# A nanobody meets a glyoxalase-family protein

Our starting design is a 119-residue nanobody that lies across several strands and neighbouring loops of its target, a glyoxalase/fosfomycin resistance/dioxygenase domain-containing protein from Actinomycetes.

Here is the target: MTERLRIEFFPSDVDRSVAFYELLGFEVTGRSVGPPAYASVKLGDVRIGLCEAAPVDPAARTLPVGTEIVIEVDDVKQRRDEFVGRVVVLAADLVEREWGLSDFRVTDPDGYYLRFTSHR

And here is the starting binder: ELQLVESGGGLVQAGGSLTVSCAASGFISGNGFMGWSRQAPGKERELVAAIFSPGLLGYADTVKGRFTISRDNAKNTLYLQMNSLKPEDTAMYYCAKIDVNWDDFTDYWGQGTQVTVSG

Here is the predicted structure of the unmutated complex.
């Protein structure tokens, strides 16, 4: 038995959230009308559950303090270029950090923040 | 294997109170979410209340402060206490469980219980 990680997000509109993650290359693995409405999406080993919650003002969400969600990809520059080519609006464009890795950031429609970086 | 049965619906006067229940016949895992939705005639089904985890509850704005969701683990029963009822609360009320695993989920829901608020 191998330990595994799953992330749960609580969007106000599951269909809108699913469309965003599909734009990032996630595959939808299931949907339910609920209650609460629910969808599961995956990208490689990354698993995200999308569980309907009451409407949340995205502007009331802030960048995380003390926690980040980091998705490691093989080629972060190529992935950034693919996202931009699909008209994904980046929260922060690709930057080489002082620790030697590059990253870029996206924010989903409900204000959930993701950082993409390369393996090391 | 898991079956959910709602009960406790009925006719109630505006301003009144009613509790609906959702009894589970089978094991309720701790992985996932439970909640109540409702569907009024001619309208889309909408979320009413959910238990996301111990101590983390969600309510639709239209019922916040009037409705309370709770769970009795010993009885395998989910409750919705409805106070200060309004005619617009008239709907079929459904309970459900979303049983979440790492790579998939299973959903379960009941047949519903009718709540009618006369005003």
């Amino acid at each position: 038995m191998t330990e595994r990680l799953r992330i749960e997000f609580f969007p106000s509109d599951v269909d809108r959230s699913v469309a965003f993650y599909e734009l990032l290359g996630f595959e939808v693995t299931g949907r339910s009308v609920g209650p609460p409405a629910y969808a599961s999406v995956k990208l490689g080993d990354v698993r995200i559950g999308l569980c309907e919650a009451a409407p949340v003002d995205p502007a009331a969400r802030t960048l995380p303090v003390g926690t980040e969600i980091v998705i490691e990809v093989d080629d972060v520059k190529q992935r950034r270029d693919e996202f931009v080519g699909r008209v994904v609006v980046l929260a922060a464009d690709l930057v080489e950090r002082e620790w030697g890795l590059s990253d870029f950031r996206v924010t989903d429609p409900d204000g959930y923040y993701l950082r993409f970086t390369s393996h090391r | 294997e898991l079956q959910l049965v709602e009960s406790g619906g009925g006719l109630v006067q505006a301003g009144g109170s009613l509790t609906v229940s959702c009894a589970a016949s089978g094991f309720i895992s701790g992985n996932g979410f439970m909640g109540w939705s409702r569907q009024a005639p001619g309208k889309e089904r909408e979320l009413v209340a959910a238990i996301f985890s111990p101590g983390l509850l969600g309510y639709a704005d239209t019922v916040k402060g009037r409705f309370t969701i709770s769970r009795d683990n010993a009885k395998n029963t989910l409750y919705l206490q409805m106070n200060s009822l309004k005619p617009e609360d008239t709907a079929m009320y459904y309970c459900a469980k979303i049983d979440v695993n790492w790579d998939d989920f299973t959903d379960y829901w009941g047949q519903g219980t009718q709540v009618t608020v006369s005003g």

Numbering runs sequentially along each chain, without an antibody scheme. The structures are models, and every effect on binding comes from a calculation on the interface, with no laboratory measurement behind it.

The binder's F33, in CDR1, and F52, in CDR2, meet around target F10 and C51. CDR3 stretches from W102, beside target R4 and R47, to F105 and D107, beside target S32. The framework also takes part, touching the target loop that carries P35 and P36. In each round, we compare a variant with the baseline, the best design so far.

## Round 1: F52T and N101D

We begin with F52T in CDR2 and N101D in CDR3, which together are predicted to leave binding about the same. Threonine keeps the contact with target F10 but gives up C51 and A53. Binder position 101 still hydrogen-bonds to target R6 through its backbone, which aspartate offers just as asparagine does. The starting design remains our baseline.

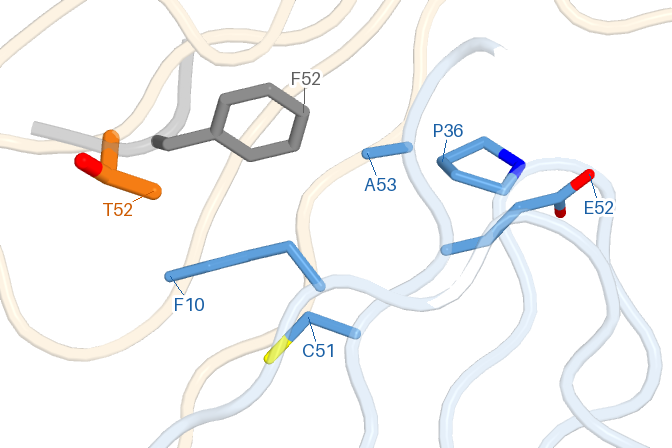
F52T near target F10, C51 and A53, with the old side chain gray, the new one orange and target residues blue. In every panel, a dashed line is a polar contact in that particular model; the discussion ignores those that don't recur across predictions.

## Round 2: F33W and D103N

Combining F33W with D103N is predicted to weaken binding sharply. In the baseline, binder F33 nestles among target E8, F10, P36, Y38 and C51, while binder D103 only grazes the surface. Tryptophan may be too bulky here, but the variant cannot be placed reliably, and we cannot separate the two substitutions. We keep neither.

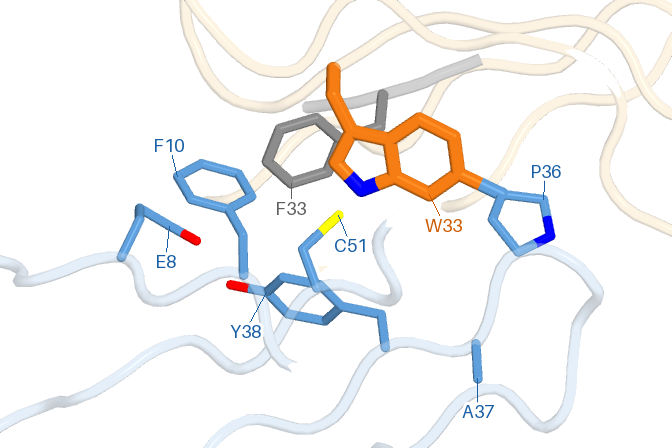
F33W among target E8, F10, P36, Y38 and C51.

## Round 3: F33S and V100I

Next come F33S and V100I, and predicted binding again weakens greatly. Serine removes the aromatic ring, while isoleucine adds bulk where binder V100 meets target R6 and Y38. Either could spoil the fit, and there is no dependable model to tell us which. Both are dropped.

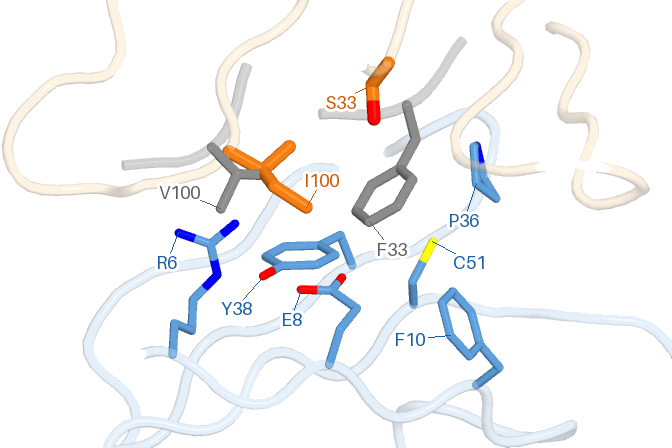
F33S and V100I with target R6, F10, Y38 and C51.

## Round 4: D103Y

On its own, D103Y is predicted to weaken binding, so aspartate stays. This CDR3 residue only brushes target T29 and R47. Its negative charge may complement the arginine, or a tyrosine ring may lack room, but the variant's placement is too uncertain to say.

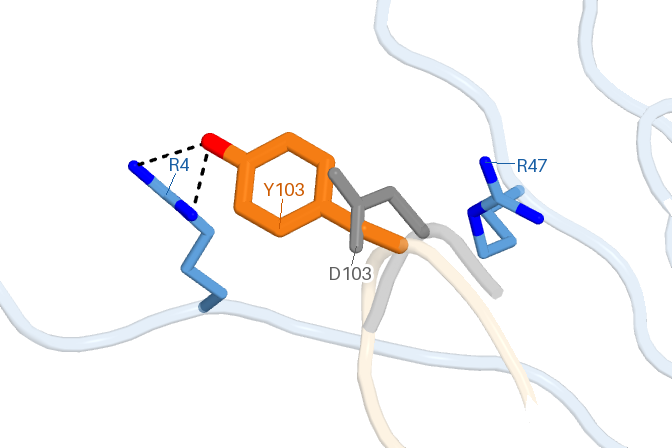
D103Y beside target R4 and R47.

## Round 5: W102I

With W102I, we see a large predicted weakening. The binder's tryptophan lies against target R4 and R47 and hydrogen-bonds to the backbone of target L5. A broad aromatic face suits arginine's flat, charged end, and the indole NH can donate a hydrogen bond. Isoleucine has neither feature, a plausible explanation even without a trustworthy structure for the variant. We retain tryptophan.

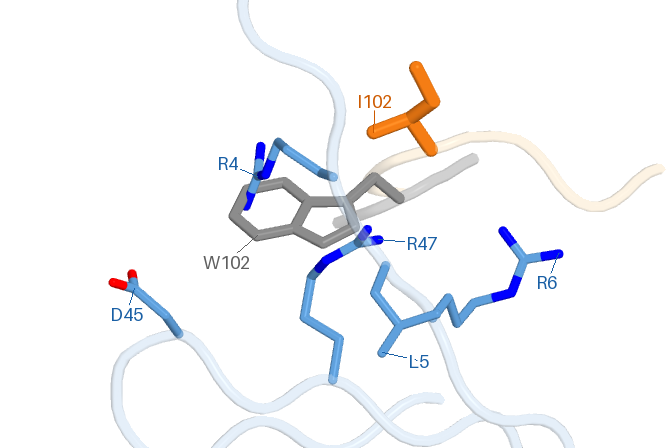
W102I with target R4, L5 and R47.

## Round 6: D107H

Near the end of CDR3, D107H is predicted to strengthen binding greatly. Aspartate touches target S32 and hydrogen-bonds to it; histidine preserves that bond and rests against target P36. In the binder's framework, R45 and W109 gain contact with target P35 as S37 loses it, and binder L47 lets go of target E52 and A53. A ring that can also hydrogen-bond seems to suit this spot. D107H enters the baseline.

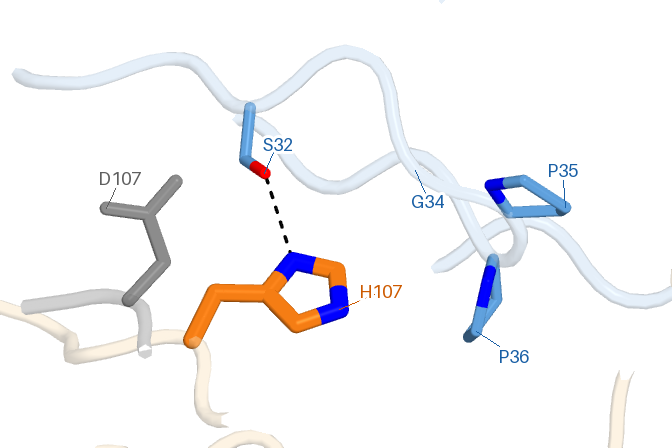
D107H alongside target S32, G34, P35 and P36.

## Round 7: G58S and Y59F

Now take G58S and Y59F in CDR2, a pair predicted to strengthen binding. Both old residues merely skim target P55. The new serine sits against target A53 and hydrogen-bonds to the backbone of A54, which the phenylalanine hardly reaches. Binder L47 also regains target A53. Serine looks the likelier contributor, though this round does not isolate it. Both substitutions go forward.

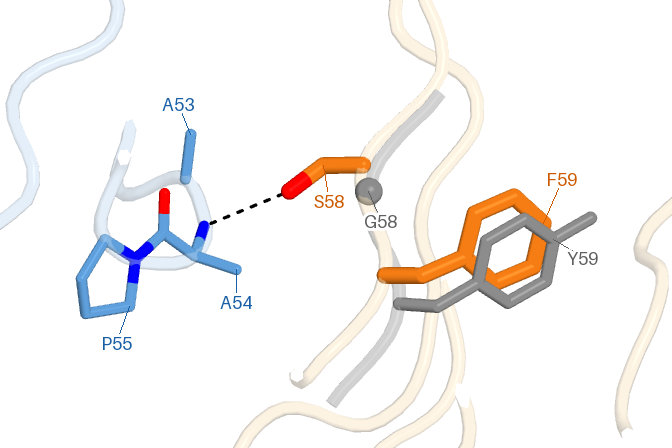
G58S and Y59F by target A53, A54 and P55.

## Round 8: F59Y and V100P

F59Y together with V100P leaves predicted binding essentially unchanged. Binder position 59 stays at the fringe with either ring. At position 100, proline gives up valine's contact and backbone hydrogen bond with target R6, but keeps target Y38 and picks up E8. The trade may be roughly even, and the baseline stands.

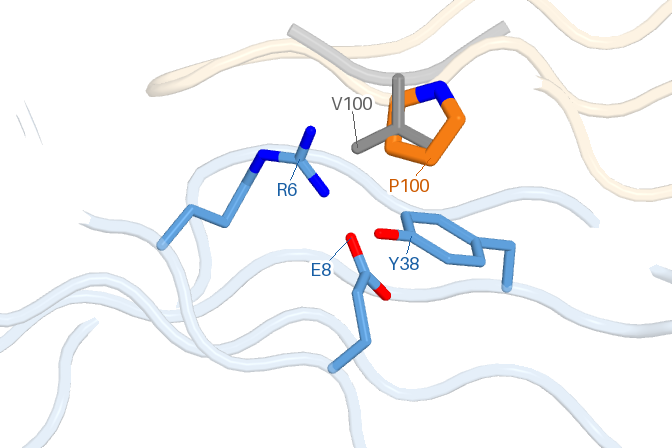
V100P with target R6, E8 and Y38.

## Round 9: F59Y and F105V

Pair F59Y with F105V instead, and binding is predicted to weaken severely. Binder F105 spans target G30, R31, S32 and Y38, whereas valine reaches only G30 and Y38. Among other shifts, binder F33 loses target E8 and F10. Since F59Y is tolerated in the previous pairing, suspicion falls on valine, which probably covers too little of the strand surface. We discard the pair.

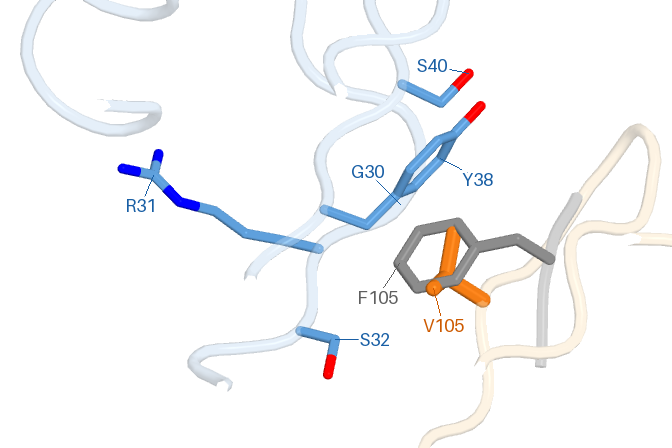
F105V against target G30, R31, S32 and Y38.

## Round 10: F33S and F52T

F33S plus F52T brings a steep drop in predicted binding. Serine touches only target P36, abandoning E8, F10, Y38 and C51, and threonine holds only target F10. Binder P54 and L56 make new contacts nearby, but these apparently cannot replace two rings on a largely hydrophobic patch. Both phenylalanines stay.

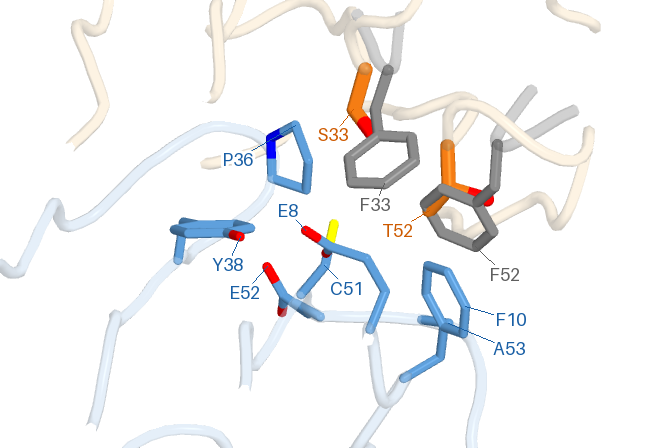
F33S and F52T around target F10, Y38, C51 and A53.

## Round 11: F52T and A96L

Here F52T comes with A96L, and the combination is predicted to weaken binding greatly. Binder A96, at the base of CDR3, lies just within reach of target P36. Leucine might crowd that space, but no reliable arrangement emerges, and F52T could equally account for the loss. Neither is adopted.

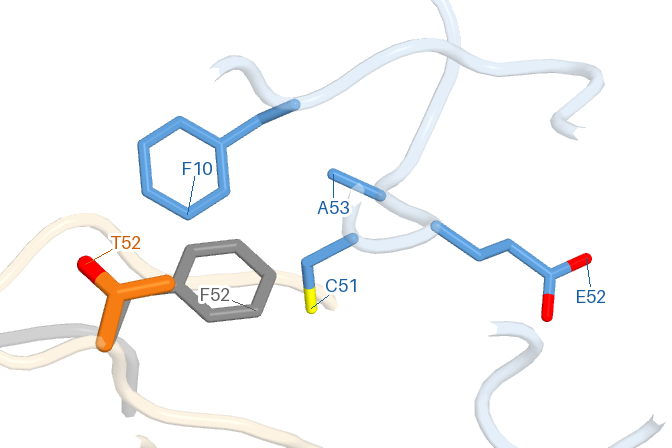
F52T beside target F10, C51, E52 and A53.

## Round 12: W102Q and F105L

Making W102Q and F105L together leaves predicted binding far weaker. CDR3 loses the ring facing target R4 and R47 and the ring covering target G30 to S32. Glutamine can still hydrogen-bond and leucine is still hydrophobic, so broad, flat shape may be what is missing. The new contacts are uncertain, and we keep the baseline.

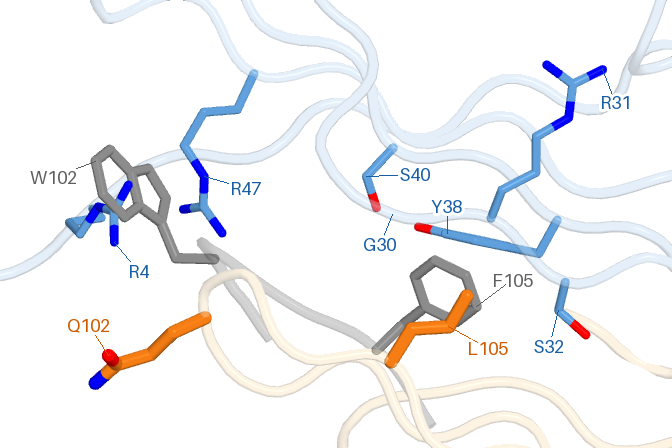
W102Q and F105L with target R4, R47, G30, S32 and Y38.

## Round 13: I98F

I98F, in CDR3, is predicted to weaken binding. Phenylalanine keeps isoleucine's contacts with target P36 and Y38 and adds C51, while binder A96 and W109 gain target P36. The contacts therefore do not explain the loss, a reminder that touching more need not mean fitting better. Isoleucine remains.

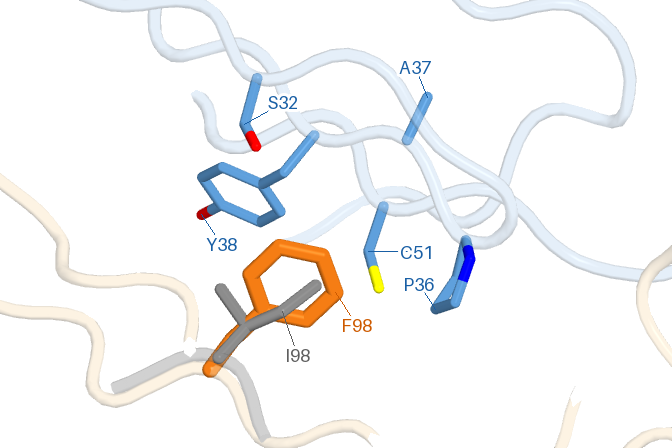
I98F near target P36, Y38 and C51.

## Round 14: F52T

Now we see F52T alone, and it is predicted to weaken binding sharply. Threonine again loses target C51 and A53. Binder L47 also loses target A53, and binder V100 its hydrogen bond to target R6. Why is round 1 so different? N101D may compensate there, or the ring may matter more now that binder S58 engages the same target loop. We cannot tell which, but phenylalanine stays.

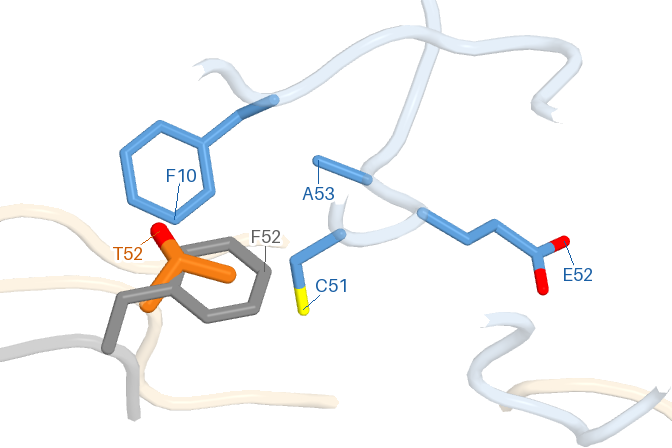
F52T facing target F10, C51 and A53.

## Round 15: H107D

The reversal H107D is predicted to weaken binding greatly. Aspartate still hydrogen-bonds to target S32 but lacks the close packing that histidine makes with it in this baseline. As in round 6, the advantage seems to lie beyond the hydrogen bond, perhaps in the ring or in avoiding a negative charge. We hold on to histidine.

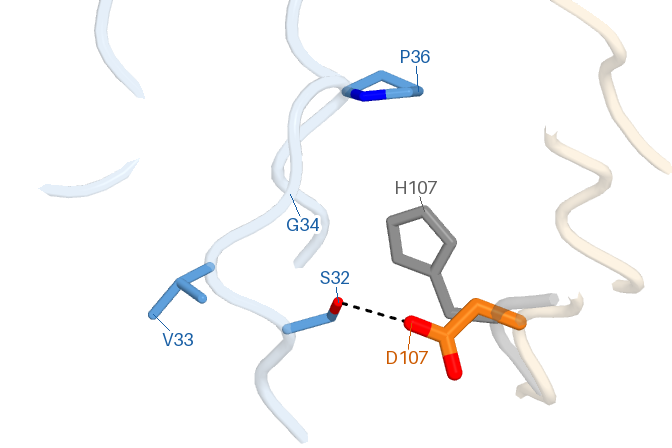
H107D next to target S32, V33, G34 and P36.

## Round 16: F52K

A large predicted weakening follows F52K. Like threonine, lysine reaches target F10 but misses C51 and A53. Its long, flexible, charged side chain appears to be a poor stand-in for a flat hydrophobic ring, and we set it aside.

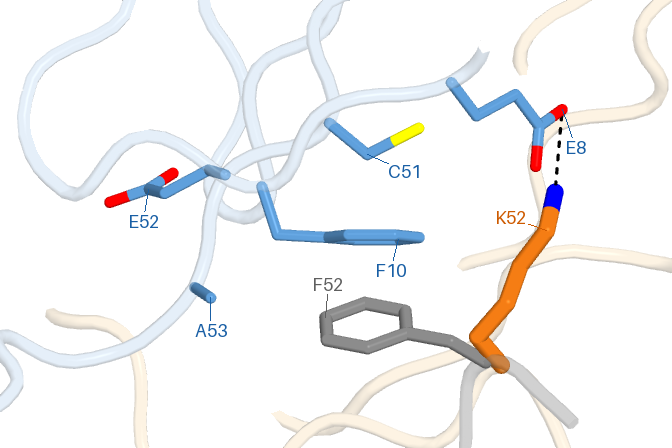
F52K among target E8, F10, C51, E52 and A53.

## Round 17: S58P

Binding is predicted to weaken with S58P. Proline touches target V56 in place of A53 and forfeits serine's hydrogen bond to the backbone of target A54. Farther away, binder F33 loses target E8, F10 and Y38 while gaining P36. Both the missing hydroxyl and proline's constrained backbone could contribute. Serine is retained.

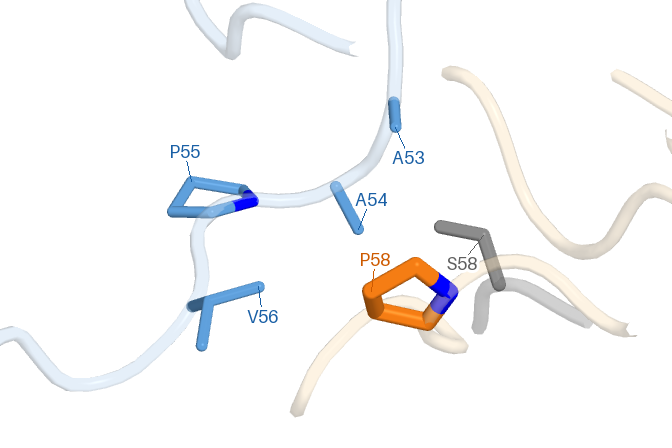
S58P along target A53, A54, P55 and V56.

## Round 18: F33I and F105L

Together, F33I and F105L are predicted to weaken binding severely. Isoleucine keeps target Y38 and C51 but loses E8 and F10, while leucine reaches the same target residues as the ring it replaces. Meanwhile, binder V100 and N101 lose their hydrogen bonds to target R6, and binder W102 loses its bond to target L5. Hydrophobicity alone seems insufficient at one or both substituted positions, and neither change is kept.

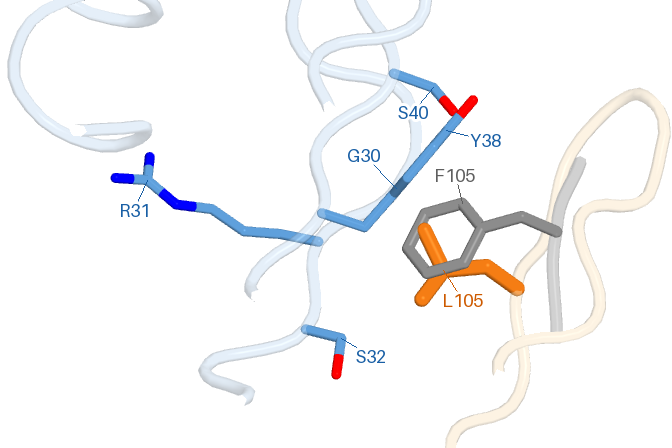
F105L over target G30, R31, S32 and Y38.

## What this target wants

The best design overall is the baseline from round 7. It carries G58S, Y59F and D107H and is predicted to bind far more strongly than the start, with moderate confidence in its modelled interface.

Its sequence is: ELQLVESGGGLVQAGGSLTVSCAASGFISGNGFMGWSRQAPGKERELVAAIFSPGLLSFADTVKGRFTISRDNAKNTLYLQMNSLKPEDTAMYYCAKIDVNWDDFTHYWGQGTQVTVSG

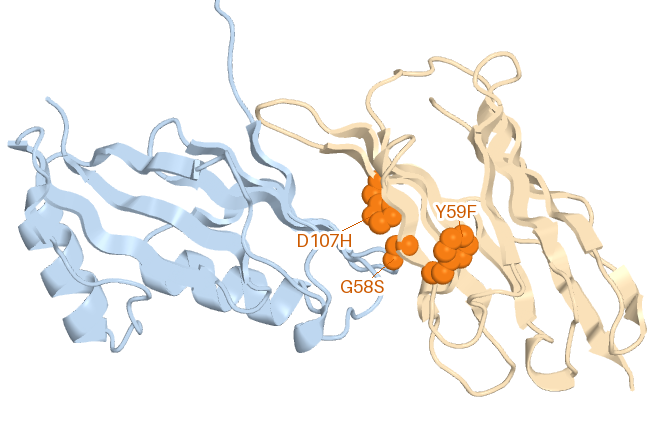
The whole final complex, with the target pale blue, the binder pale orange and side chains that differ from the start as orange spheres.

The predictions favor a binder built around aromatic side chains. Its F33 and F52 cover the patch around target F10 and C51, its W102 faces target R4 and R47, and its F105 spreads over target G30 to S32 and Y38.

Around these, they favor residues that combine close contact with a hydrogen bond: histidine at binder position 107 for target S32, and probably serine at 58 for target A53 and A54. The binder's backbone at 100 and 101 engages target R6, and those positions, like 59, appear more forgiving, although that evidence comes only from paired substitutions.

The same predictions argue against replacing the main rings with smaller or non-aromatic side chains, most directly at binder positions 52 and 102, and against aspartate at 107 or proline at 58. They also discourage adding rings indiscriminately, preferring isoleucine to phenylalanine at 98 and aspartate to tyrosine at 103.